User: How does this nanobody sit on its target, a META domain-containing protein from Hydrogenophaga?

Target: MKTLSVVLGLSAVLAGCGHQPQSLPTLASLQALPGTQWVPADPALALLPLGQRPELQFVSPTQVIGHSGCNRFAGALHLGGGGLQMGPLAGTRRACTDELMVVESRVLRALDATRGGRLEPGQLVLLDARGAELMRWVQRH

Starting design: QVQLQESGGGLVQPGGSLRLSCAASGSVSSILSFGWYRQPPGKQREWVATIENDGSIYYADSVKGRFAISRDNAKNTVYLQMNDLKPEDTAVYYCNAFMSFDISWGQGTQVTVSS

Reply: The structures and outcomes here all come from computation, and none from an assay. Numbering runs sequentially along each chain, without an antibody scheme.

In the binder's CDR3, F98 and I103 rest on the target's strand residues V59 and I65, with F98 also touching Q63. F101 covers the target's R72, F73, A74 and the A90 to T92 loop, while D102 forms a salt bridge with R72.

CDR2 meets the target's S60 to T62 turn through T50, E52 and Y58, and S33 in CDR1 hydrogen bonds to the target's Q63. From the framework, W47 lies against the target's P34 and P61, Y37 hydrogen bonds to the backbone of V59, and Q44 to Q139.

User: What happens with Y58H and S100L together?

Reply: The pair is predicted to be strongly deleterious, so the starting design stays. Y58 lies against the target's P61 and T62, while S100 only grazes I65 and A74. The variant has no reliable pose. Histidine may cover the turn less well than tyrosine, but this step cannot separate the two edits.

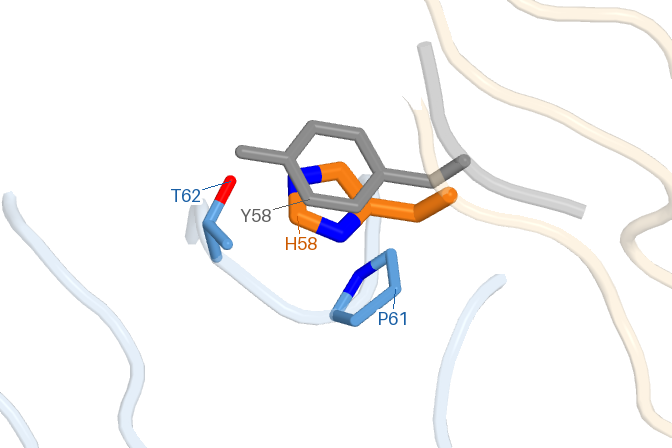
Y58H beside the target's P61 and T62, with the old side chain gray, the new one orange and target residues blue. Dashes in these pictures mark polar contacts in a single prediction; some don't hold up in repeat predictions, and the text doesn't count them.

User: And E52A?

Reply: Computed binding goes down sharply. E52 in CDR2 hydrogen bonds to the target's T62, which alanine's methyl group cannot do, and the variant is no longer placed with confidence. That polar link probably helps hold CDR2 against the turn.

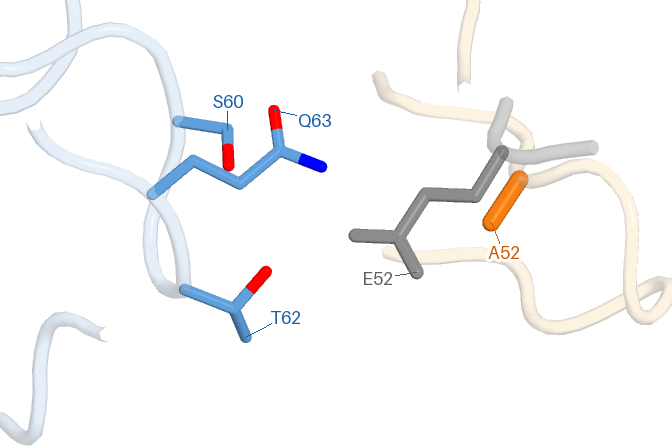
E52A with the target's S60, T62 and Q63.

User: What does F98W do?

Reply: It is predicted to be highly deleterious. F98 sits against the target's V59, Q63 and I65, whereas tryptophan yields no dependable pose. Both side chains are aromatic, so the likely difficulty is fitting the larger indole against these strands.

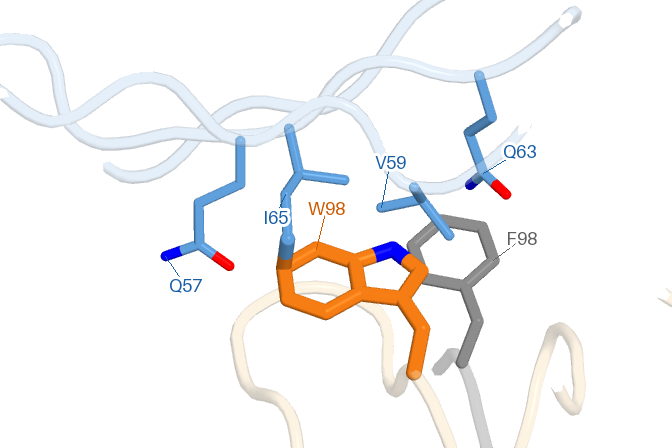
F98W with the target's Q57, V59, Q63 and I65.

User: How about L32K with I103V?

Reply: This step is predicted to be beneficial, and both edits carry forward into the best design so far. Position 32 in CDR1 has no consistent target contact as leucine or lysine. I103 touches the target's V59 and I65, while the shorter valine keeps only I65. The contacts don't explain the gain, and neither edit can claim it alone.

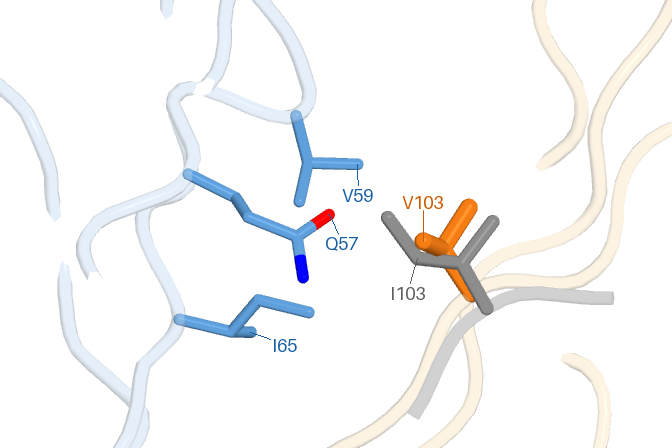
I103V with the target's Q57, V59 and I65.

User: What comes of S100F with F101L?

Reply: Together they are predicted to be neutral and are not kept. F100 packs against the target's A74 and A90, where serine only brushes I65 and A74. L101 stays on R72, F73 and A74 and makes a backbone hydrogen bond to R72, but gives up phenylalanine's reach to G91 and T92. The binder's Q44 also leaves the target's L24. New packing at position 100 may offset what position 101 loses.

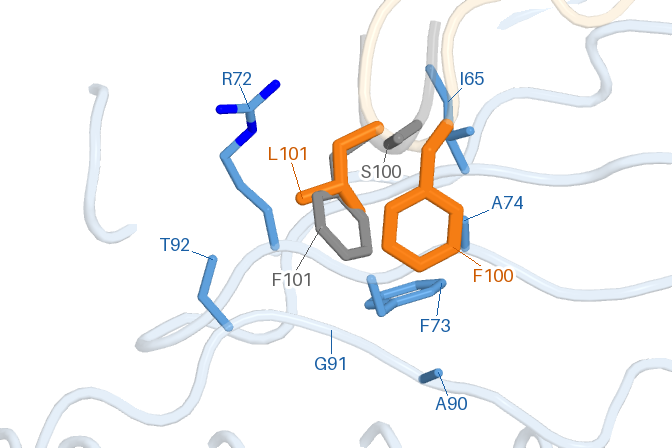
S100F and F101L with the target's I65, R72, F73, A74 and A90 to T92.

User: And S100K?

Reply: Computed binding is essentially unchanged, so serine stays. Like serine, lysine only skims the target's I65 and A74. The position seems exposed enough to take a long, charged side chain without gaining from it.

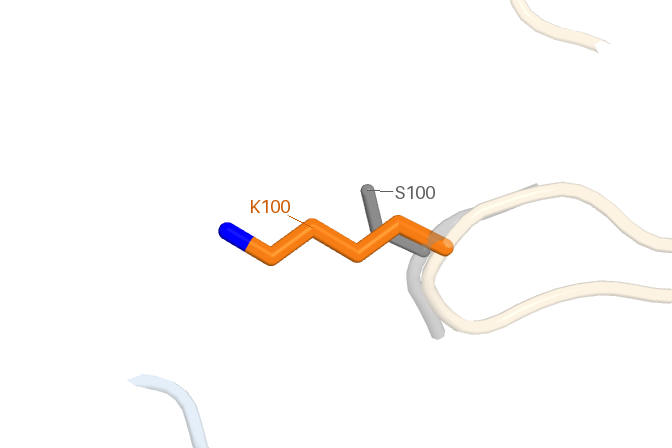
S100K, with no target residue close enough to be drawn.

User: What about F101N?

Reply: Computed binding goes down steeply. F101 spreads over the target's R72, F73, A74, G91 and T92, and with asparagine the pose becomes uncertain. A small polar amide is probably a poor substitute on a surface that offers broad nonpolar packing.

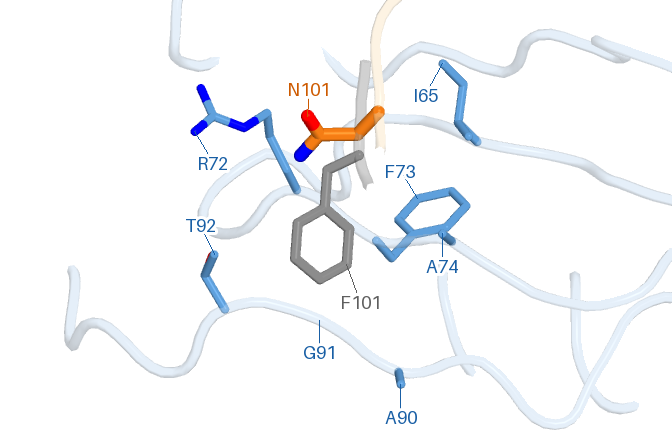
F101N with the target's I65, R72, F73, A74 and A90 to T92.

User: How does F98L fare?

Reply: It is predicted to be beneficial and joins the best design so far. Leucine touches the same target residues as phenylalanine: V59, Q63 and I65. Set beside the tryptophan result, this suggests a tight space where a smaller hydrophobic side chain fits more easily.

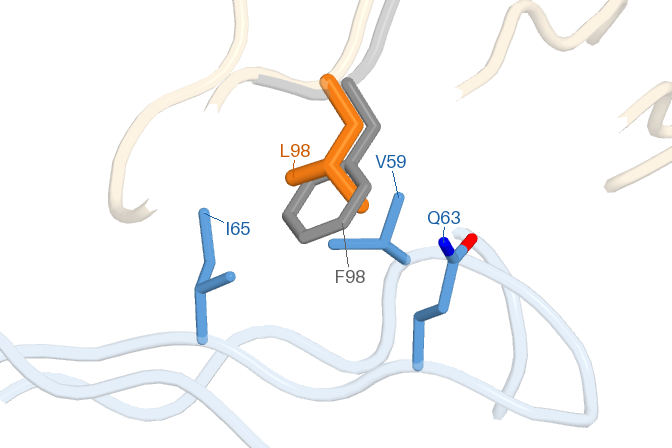
F98L with the target's V59, Q63 and I65.

User: What about S33Y together with V103Y?

Reply: The combination is predicted to be severely deleterious. Beforehand, S33 hydrogen bonds to the target's Q63 and V103 rests on I65; afterwards there is no trustworthy pose. Each edit puts a large ring in place of a small side chain, so crowding is plausible at either site.

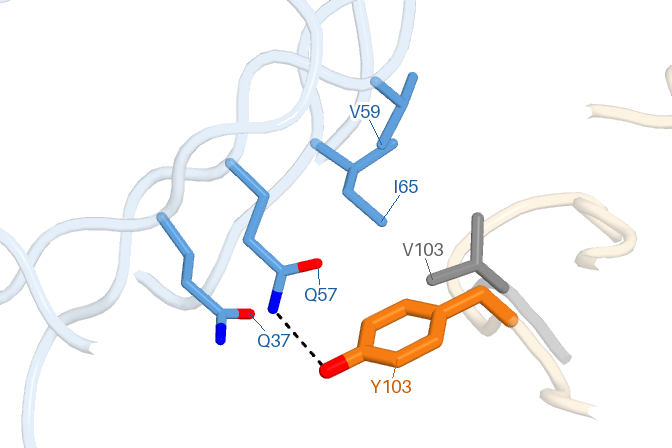
V103Y with the target's Q37, Q57, V59 and I65.

User: And N96D?

Reply: Computed binding goes down by a wide margin. N96, at the base of CDR3, makes only glancing contact with the target's V59, yet aspartate leaves no convincing pose. That light contact says little about why. The shape is similar, so the cost may come from adding a negative charge or losing the amide's hydrogen bond donor.

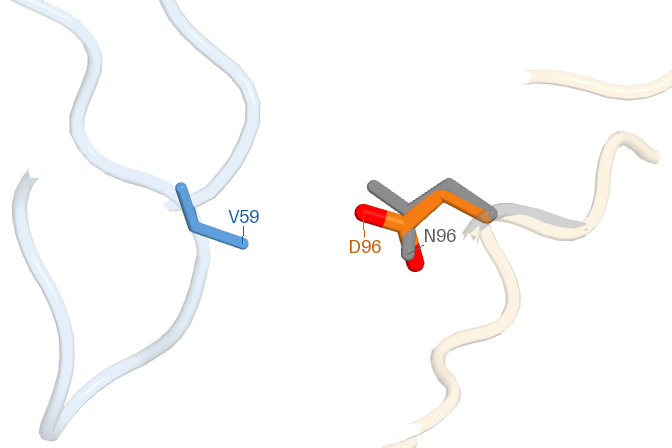
N96D beside the target's V59, with the variant laid onto the earlier design's pose.

User: What does T50Q do?

Reply: It is predicted to be deleterious. Glutamine still touches the target's S60, as threonine does, and the binder's Y37 gains contact with P34. However, the hydrogen bonds from the binder's E52 to T62 and S33 to Q63 disappear, as does Q44's contact with L24. The longer side chain may disturb how CDR2 sits on the turn.

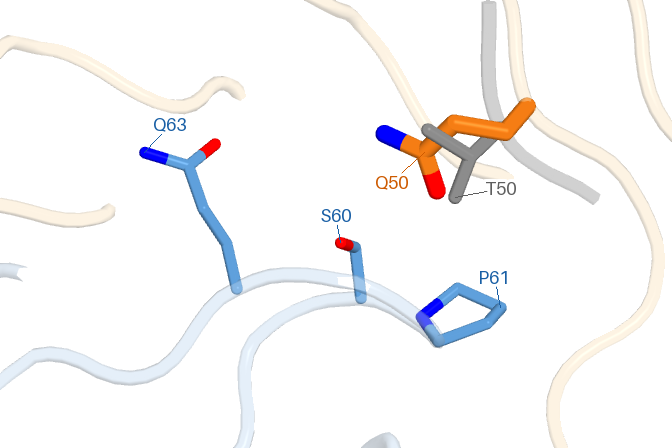
T50Q with the target's S60, P61 and Q63.

User: How about Y58D?

Reply: Computed binding goes down. Y58 rests on the target's T62, while aspartate makes no lasting contact. Elsewhere, the binder's Y37 gains packing on V59 and R45 bonds to the backbone of G35, but S33, Q44 and T50 lose their contacts with the target's Q63, L24 and S60, respectively. Tyrosine's broad ring probably supports this edge of the interface, which would also fit the earlier step containing Y58H.

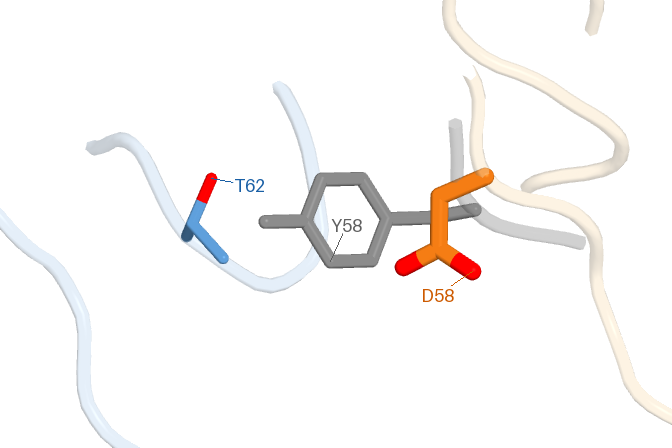
Y58D with the target's T62.

User: What happens with F101L alone?

Reply: It is predicted to be deleterious. Leucine keeps the backbone hydrogen bond to the target's R72 and the packing on R72, F73 and A74, but no longer reaches A90, G91 or T92. The binder's S33, T50 and L98 also lose contact with Q63, S60 and I65, respectively. Leucine seems to do only part of the ring's job. S100F may have compensated earlier, although that design also differs at position 98.

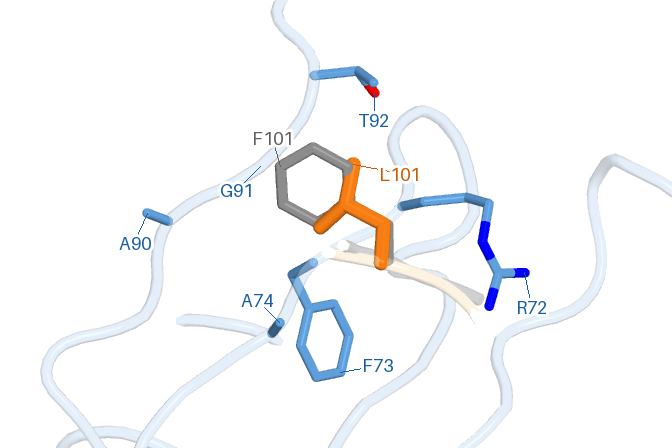
F101L with the target's R72, F73, A74 and A90 to T92.

User: And L98P?

Reply: Computed binding goes up, making this the best design so far. Proline keeps leucine's contact with the target's V59 but lets go of Q63 and I65. Around it, the binder's N96 gains a hydrogen bond to the backbone of V59, Y37 packs on P34, and T50 moves from S60 to P61. A compact, rigid residue may let CDR3 settle closer to the strand.

The binder's S33 and Q44 again lose Q63 and L24, so those contacts appear dispensable and are doubtful explanations for earlier declines.

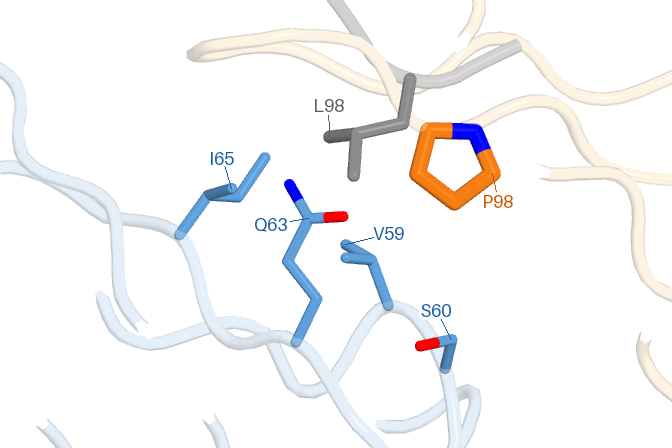
L98P with the target's V59, S60, Q63 and I65.

User: What does D102I do?

Reply: It is predicted to be neutral, and aspartate stays. The starting salt bridge to the target's R72 is already absent in the best design so far. Aspartate and isoleucine both merely brush I65, which likely explains why trading a charge for a hydrophobic group matters so little.

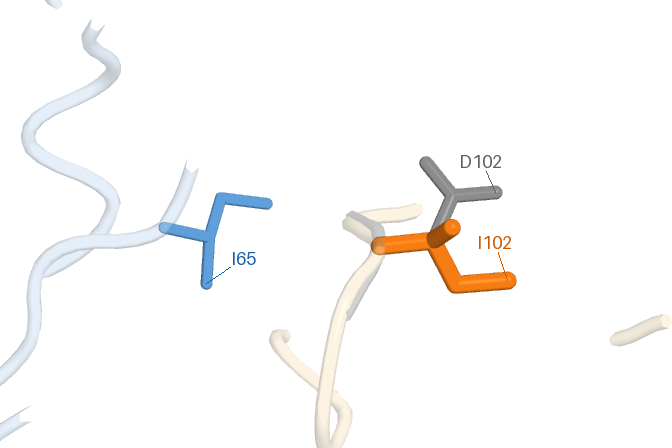
D102I with the target's I65.

User: And V103F?

Reply: The edit is predicted to be strongly deleterious. Valine here touches the target's V59 and I65; phenylalanine touches Q57 and I65, and the pose shifts. The binder loses N96's hydrogen bond to V59, along with the packing of Y37 on P34 and T50 on P61. The ring probably pushes the binder out of position, consistent with the step containing V103Y.

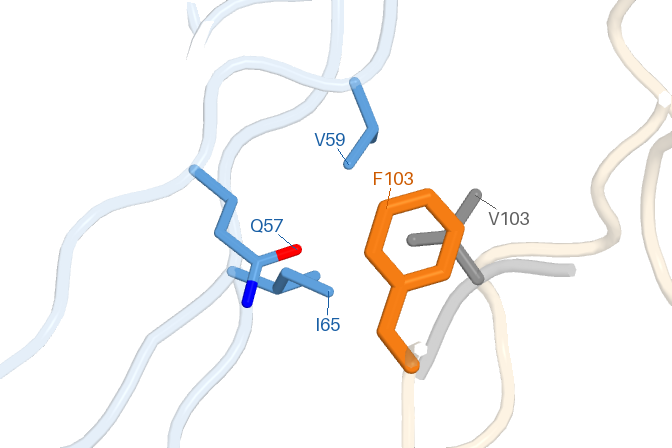
V103F with the target's Q57, V59 and I65.

User: Which design comes out best overall?

Reply: The one carrying L32K, F98P (by way of leucine) and I103V. Its predicted binding is far better than the starting design's, and its interface is modelled with confidence.

Final design: QVQLQESGGGLVQPGGSLRLSCAASGSVSSIKSFGWYRQPPGKQREWVATIENDGSIYYADSVKGRFAISRDNAKNTVYLQMNDLKPEDTAVYYCNAPMSFDVSWGQGTQVTVSS

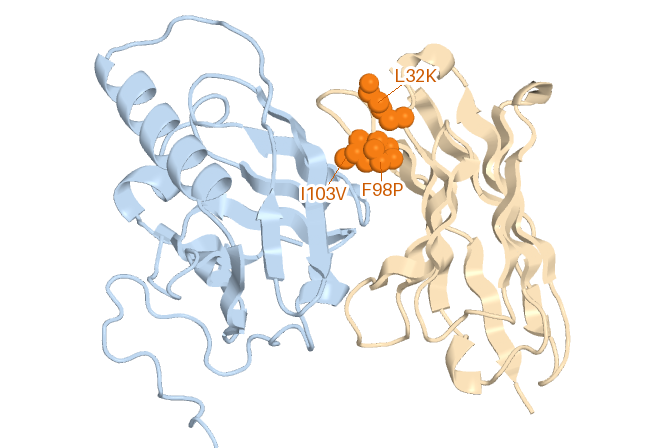
The whole final complex, with the target pale blue, the binder pale orange and side chains that differ from the start as orange spheres.

User: What does this target want from a binder?

Reply: The predictions favor compact, nonpolar side chains against the target's V59 and I65: proline at binder position 98 and a small aliphatic such as valine at 103. They favor a broad ring, F101, across the target's R72 to A74 and the neighboring loop. At the target's S60 to T62 turn, they favor a short T50, a hydrogen bonding E52 and an aromatic Y58.

The binder's N96 and Y37 bond to the backbone of the target's V59, while the backbones of M99 and F101 bond to Q63 and R72. Framework residues Q44, W47 and W105 add contacts, though no step tests them. Positions 100 and 102 look comparatively tolerant.

The predictions argue against bulky aromatics at 98 and 103, aspartate at 58 or 96, a longer side chain at 50, removing E52's polar group, and shrinking F101 on its own.